Client: My target is an anti-sigma factor antagonist from Streptomyces.

Its sequence is: MRQEELSGYARENLDQPRVYGLDRTIVIELHGEIDLVAYQRMAPLFDAVAAGPEPVVVVDLSKVGFFDCSGISLLMRAHRRVSDRGGVLRVVCTHPLTLRMLRLTELTGVLSPAPTVAAARASLGDVTQRDA

The starting minibinder is: SAERRALLQARESIPIIRAILRTRDKKRRRELLDELEARPVDDENFADFVMPVLNLGRNMDDDDEDTREIARKPARMADQWSELVESRLAALA

Structure prediction before any mutation:
Amino acid sequence: MRQEELSGYARENLDQPRVYGLDRTIVIELHGEIDLVAYQRMAPLFDAVAAGPEPVVVVDLSKVGFFDCSGISLLMRAHRRVSDRGGVLRVVCTHPLTLRMLRLTELTGVLSPAPTVAAARASLGDVTQRDA
Amino acid sequence: SAERRALLQARESIPIIRAILRTRDKKRRRELLDELEARPVDDENFADFVMPVLNLGRNMDDDDEDTREIARKPARMADQWSELVESRLAALA
Repeated sequence: MRQEELSGYARENLDQPRVYGLDRTIVIELHGEIDLVAYQRMAPLFDAVAAGPEPVVVVDLSKVGFFDCSGISLLMRAHRRVSDRGGVLRVVCTHPLTLRMLRLTELTGVLSPAPTVAAARASLGDVTQRDA
Repeated sequence: SAERRALLQARESIPIIRAILRTRDKKRRRELLDELEARPVDDENFADFVMPVLNLGRNMDDDDEDTREIARKPARMADQWSELVESRLAALA
């Protein structure tokens, strides 16, 4: 309920990430368009999420209408910091142009895009969520 | 200062980035990519912008509409970086 209260977060949910936990996984759900200003504002959040030991992070792009090089830079920063601490970062993305951008920038192997949060978590090896 | 040096490096690289994204001549783009890659980049956030530009420039197909649409995104970001760099340099003056 508190996460659904609209004291200002609802007005900015399109520009502000939602952060929530699923067991050991921290999910960062991005919204709207990520430009350089948004990058600079979000970088401390990503750094804080990555600060724990062996962080397990999923960045969810399923709600993003447009994802550009500002967003790529943010993900690369996050990936580097998570990896430095022995953790794992995965990305949720199904948008065809965004997936093509990841390929053209040679980041598909680094970011390992998956179609859903559940699929991204399953790729981490610690998640046994199978809906048979 | 280290910050001023990094900002000047970015200022020098931004025009090269714009040229890479704008040219339709593969030979010219290759030359610009070589120049960009050779330049120092001390600011980690700017480096995170430069790396995908290098890869995009190497993989661009000027006849592919999706590639040109994707290239417009880094062009906008280069403009935003230019504004940031000039603002920060002015504040340090």

What is the site like?

Consultant: It is mostly helical. The target's Leu36, Cys69, Ile72, Met76, Met101 and Leu104 offer nonpolar surface, alongside charged Arg77, Arg80, Arg100 and Glu106. The binder meets it with its third and fourth helices. Every structure and binding outcome here is a prediction, with no measurement behind it.

Client: Does Phe49His with Leu84Ala push the binder's affinity up or down?

Consultant: Down sharply, by prediction. In the start, Phe49 on helix 3 rests against target Cys69, and Leu84 on helix 4 against target Leu36. The mutant has no reliable bound structure. Losing nonpolar surface on both helices is a plausible cause, but neither substitution can be singled out.

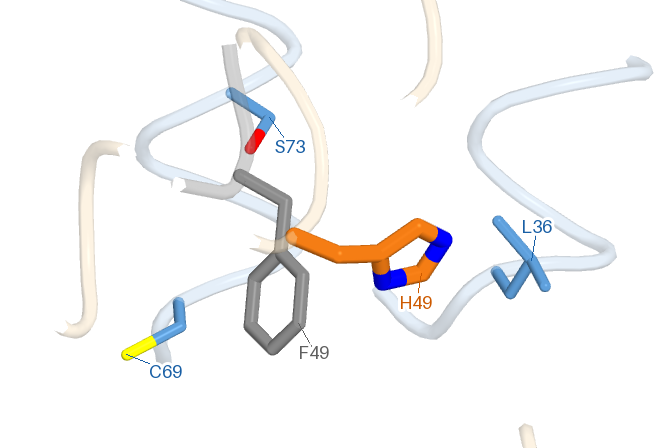
Phe49His is shown with the old side chain in gray, the new one in orange, and target Leu36, Cys69 and Ser73 in blue. The close-ups each come from a single predicted structure, whose polar contacts are dashed; the text counts only contacts that most of the models share.

Client: Summarise the binding consequence of Met51Val with Leu56Trp.

Consultant: Greatly reduced binding is predicted. On helix 3, Met51 originally touches target Met76, and Leu56 touches target Leu104. The new contacts are uncertain. Valine is shorter and less comfortable in a helix, while tryptophan may be too bulky for leucine's place.

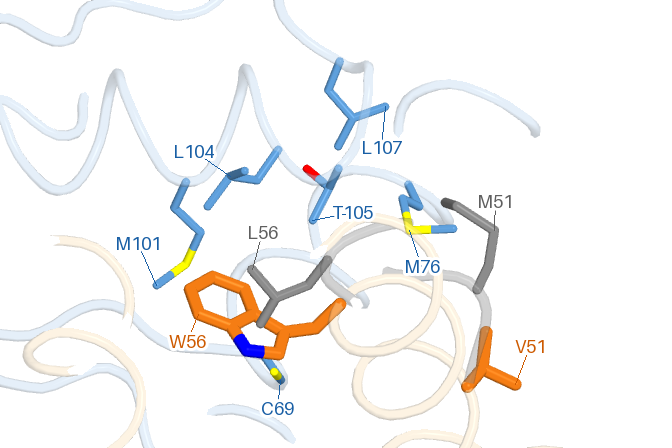
Met51Val and Leu56Trp appear with target residues including Met76 and Leu104.

Client: What is the net effect of Phe49Met with Leu56Pro?

Consultant: A net loss in predicted binding. These positions normally meet target Cys69 and Leu104, but the mutant cannot be placed with confidence. Proline lacks the backbone hydrogen that a helix uses for bonding, so it may distort helix 3 here.

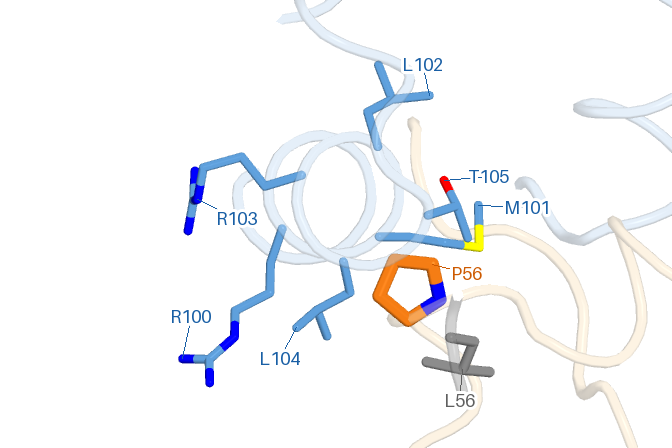
Leu56Pro is overlaid on the earlier design's pose, beside target Met101, Leu104 and Thr105.

Client: I'd welcome your opinion on which way Pro52Lys with Pro74Phe moves affinity.

Consultant: Neither direction, the predictions suggest. Binder Lys52 keeps proline's contact with target Ile72, trades Thr105 for Cys69, and hydrogen bonds to Ser73. On helix 4, Phe74 keeps target Cys69 and adds Met101 and Thr105. Polar links from binder Glu44, Asn45 and Asp48 are lost, perhaps cancelling those gains.

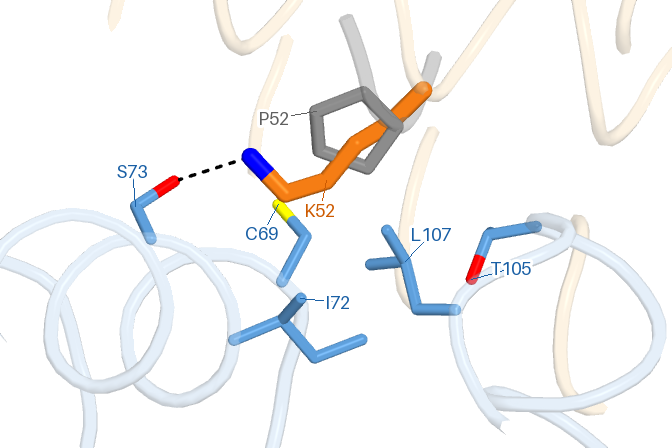
Pro52Lys is shown with target Cys69, Ile72, Ser73 and Thr105.

Client: How would you summarise Asp48Gln with Gln80Leu?

Consultant: Much weaker binding is expected. Binder Asp48 forms a salt bridge with target Arg80, and binder Gln80 hydrogen bonds to the backbone of target Leu36. No dependable arrangement emerges for the mutant, but removing the first residue's charge and the second's polar group presumably breaks both links.

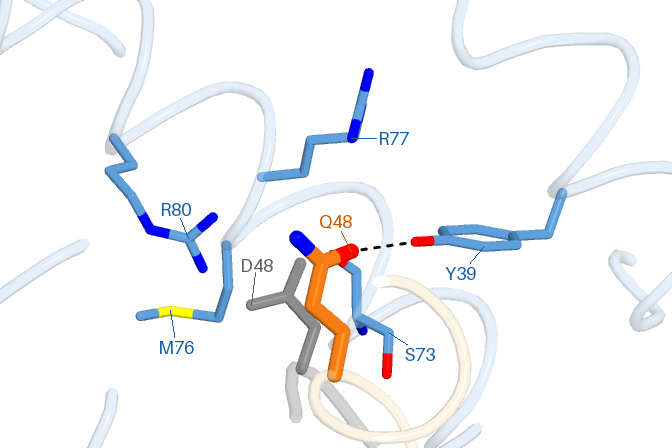
Asp48Gln appears with target Tyr39, Ser73, Arg77 and Arg80.

Client: What is the net effect of altering the running best with Met51Trp and Lys73His?

Consultant: Essentially none is predicted. Binder Trp51 retains target Met76 and also reaches Leu107, while binder His73 lies against target Phe66 and Asp68, as lysine does. Binder Phe49 loses its backbone hydrogen bond to target Ser73. The pair seems tolerated but is not kept.

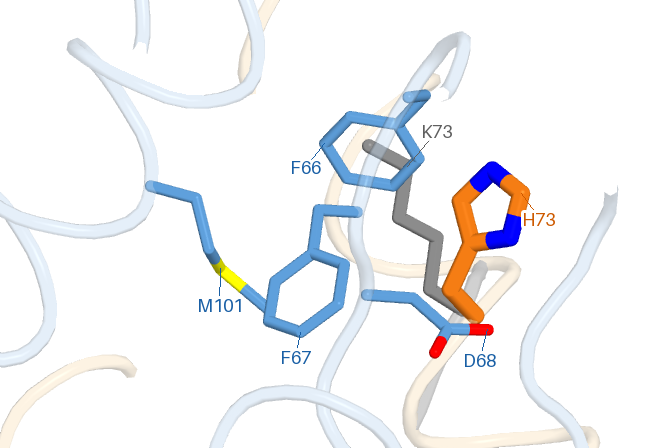
Lys73His is shown near target Phe66, Phe67 and Asp68.

Client: Does Leu56Phe alone push affinity up or down?

Consultant: Down, as computed. Leucine fits against target Leu104, whereas the phenylalanine mutant has no trustworthy placement. Both side chains are nonpolar, so I infer that shape matters here.

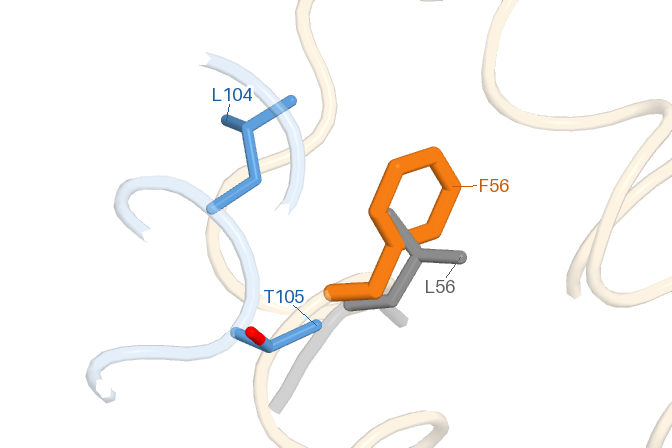
Leu56Phe appears beside target Leu104 and Thr105.

Client: Summarise the consequence of Phe49Asn with Pro52Arg.

Consultant: Greatly reduced binding, by prediction, so the start remains the running best. The original residues cover target Cys69, Ile72 and Thr105; where their replacements sit is unclear. Every mutant that replaces Phe49 fares worse, suggesting its ring matters, though each carries another substitution too.

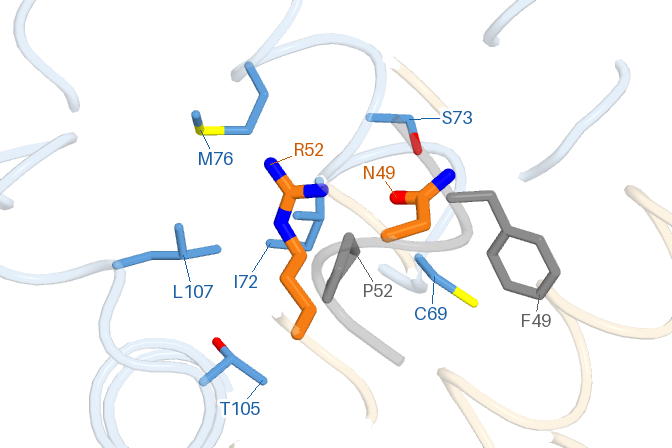
Phe49Asn and Pro52Arg are shown with target Cys69, Ile72, Ser73 and Thr105.

Client: What is the net effect of Asn55Arg?

Consultant: A large net gain in predicted binding, making this the running best. Like asparagine, arginine on helix 3 hydrogen bonds to the backbone of target Thr105 and lies against Thr105 and Glu106. It also forms a salt bridge with that loop glutamate. The charge pairing probably explains the gain, despite lost contacts at binder Phe49 and Pro52.

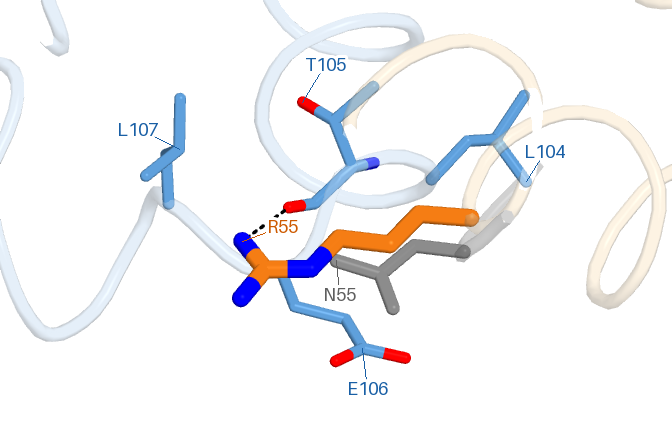
Asn55Arg appears with target Leu104, Thr105, Glu106 and Leu107.

Client: Which way does Asp48Glu with Asn59Glu push affinity from there?

Consultant: Down, in the predictions. Binder Glu48 preserves the salt bridge to target Arg80 and adds a hydrogen bond to Tyr39. Binder Glu59 still touches target Leu104 but loses asparagine's hydrogen bonds to that residue's backbone and to Glu106. I suspect Glu59, which cannot donate those bonds and may repel Glu106, but it is not tested alone.

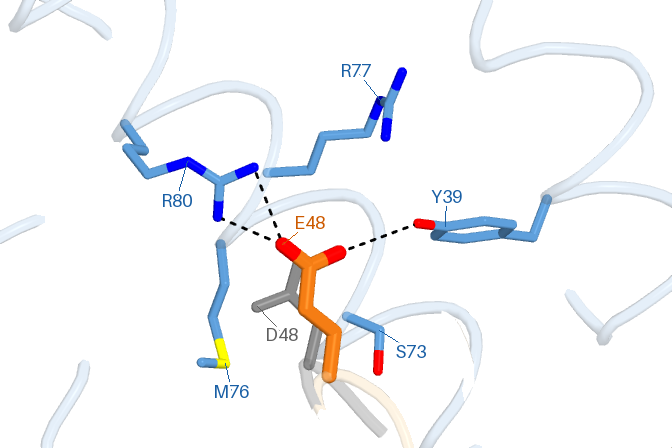
Asp48Glu is shown with target Tyr39, Ser73 and Arg80.

Client: Summarise the binding consequence of Pro52Leu.

Consultant: Much weaker modelled binding. In the running best, proline touches target Ile72 and Met76; leucine adds Cys69 and Thr105. However, hydrogen bonds disappear between binder Asn45 and target Arg77, and between binder Asp48 and target Ser73. The larger side chain may unsettle its neighbours in this setting, though the contacts hardly explain so large a drop.

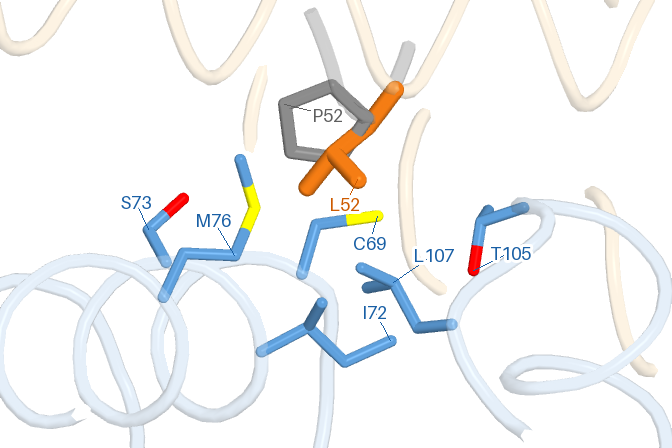
Pro52Leu appears among target Cys69, Ile72, Met76 and Thr105.

Client: What is the net effect of Asn45Ala with Pro74Phe?

Consultant: A predicted net gain, and both join the running best. Binder Ala45 gives up hydrogen bonds to target Tyr39 and Arg77 and simply rests on Tyr39, while Arg77 pairs with binder Glu44. Binder Phe74 reaches target Cys69, where proline in the previous best makes no lasting contact. Either substitution could be responsible.

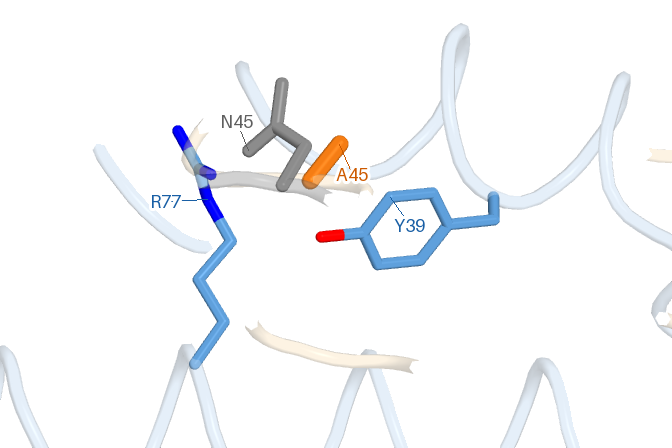
Asn45Ala is shown beside target Tyr39 and Arg77.

Client: Does Ile70Phe with Trp81Phe move affinity up or down?

Consultant: Down, as modelled. On helix 4, Phe70 keeps isoleucine's contacts with target Leu97, Arg100 and Met101 and adds Leu104. Binder Phe81 still meets target Leu36. Yet binder Glu69 and Lys73 lose packing, and binder Arg76 loses a salt bridge to target Asp68, so the helix may sit less well.

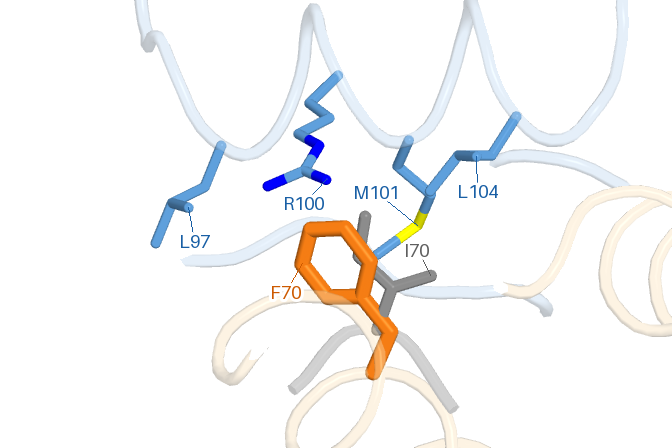
Ile70Phe appears with target Leu97, Arg100, Met101 and Leu104.

Client: Summarise the consequence of Pro52Leu together with Thr67Asp.

Consultant: Enhanced binding is predicted, and both are carried forward. Binder Thr67 only grazes target Arg100 and Leu104; aspartate forms a salt bridge with the first and packs against the second. Binder Leu52 again adds target Cys69. Since leucine alone fares badly, the salt bridge is a tempting explanation, but the binder now also carries Ala45 and Phe74, which may change how leucine fits.

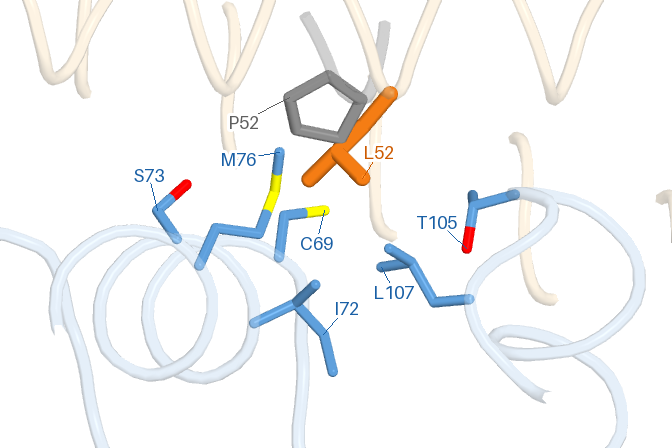
Pro52Leu is shown with target Cys69, Ile72, Met76 and Thr105.

Client: What is the net effect of Lys73Leu?

Consultant: No net effect is expected, so lysine stays. Leucine keeps target Phe66 but loses Leu97, while binder Met77 picks up target Leu36. A positive charge seems dispensable here.

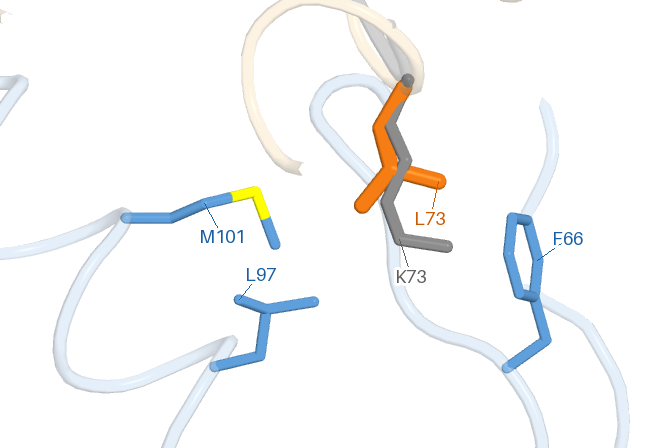
Lys73Leu appears near target Phe66, Leu97 and Met101.

Client: I'd welcome your opinion on whether Phe74Ala with Met77Ala pushes affinity up or down.

Consultant: Up, by prediction, giving a new running best. The large side chains contact target Cys69, Ser70 and Met101, whereas the alanines scarcely reach the target. Further along helix 4, Gln80 gains a hydrogen bond to target Asp35, and Leu84 meets target Gln40, although helix 3 loses packing on target Met76. Less bulk may let the far end of helix 4 settle closer.

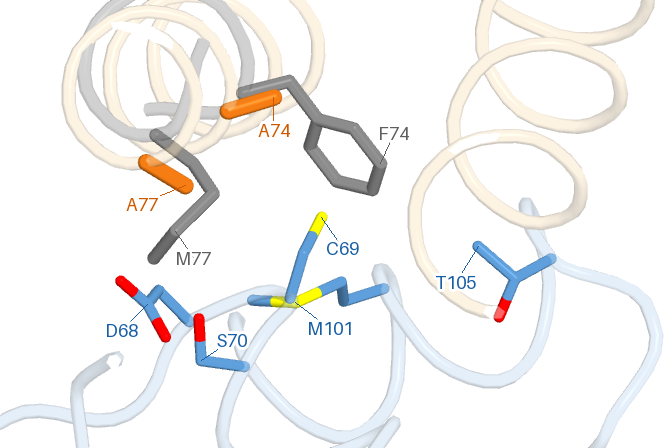
Phe74Ala and Met77Ala are shown with target Asp68, Cys69, Ser70 and Met101.

Client: Summarise the binding consequence of Leu52Phe with Arg55Gly.

Consultant: Predicted binding is about unaltered, and neither is kept. Binder Gly55 loses the salt bridge to target Glu106 and the hydrogen bond to Thr105. Binder Phe52 retains leucine's contacts and adds target Met101. That packing may offset the loss, so the tie does not show that arginine is idle.

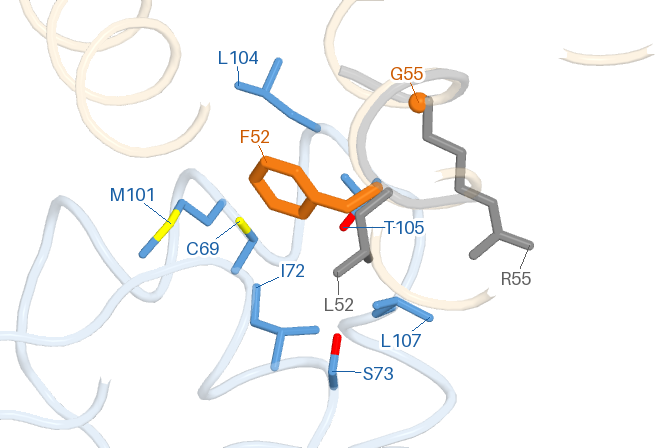
Leu52Phe and Arg55Gly appear with target Cys69, Ile72, Met101 and Thr105.

Client: Which design ranks highest overall?

Consultant: The one carrying Asn45Ala, Pro52Leu, Asn55Arg, Thr67Asp, Pro74Ala and Met77Ala relative to the start. Its predicted binding is far better, and its interface is modelled with confidence.

Its sequence is: SAERRALLQARESIPIIRAILRTRDKKRRRELLDELEARPVDDEAFADFVMLVLRLGRNMDDDDEDDREIARKAARAADQWSELVESRLAALA

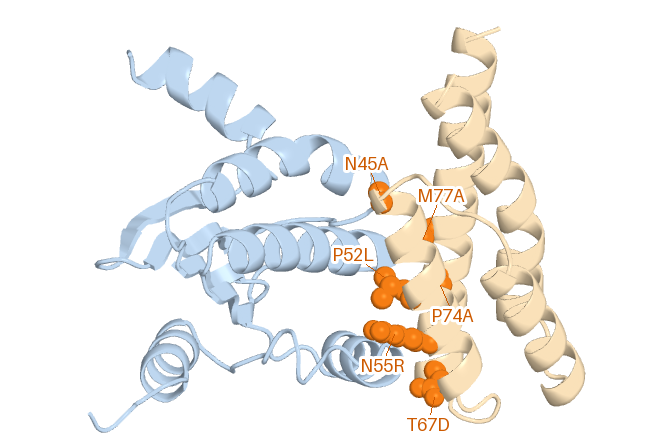
The final complex shows the target in pale blue and the binder in pale orange, with side chains that differ from the start as orange spheres.

Client: What does this target want from a binder?

Consultant: The predictions favor a nonpolar centre bordered by matched charges. The clearest case is binder Arg55 opposite target Glu106. Acidic binder residues face the target's arginines: Glu44 and Asp48 at Arg80, and Asp67 at Arg100. The binder's amides, Asn59 and Gln80, donate hydrogen bonds to the target backbone at Leu104 and Leu36.

For packing, they favor binder Phe49 on target Cys69, Leu56 on target Leu104, Ile70 on target Leu97 and Met101, and Trp81 and Leu84 on target Leu36. Alanine suits binder positions 45, 74 and 77 in the combinations tried, position 73 is permissive, and leucine at 52 depends on the residues around it.

They disfavor aromatic residues or proline at binder position 56. On the weaker evidence of paired substitutions, they also disfavor replacing Phe49, neutralising Asp48 or making position 59 acidic. Extra bulk deserves caution, because a side chain that touches more of the target can cost its neighbours their contacts.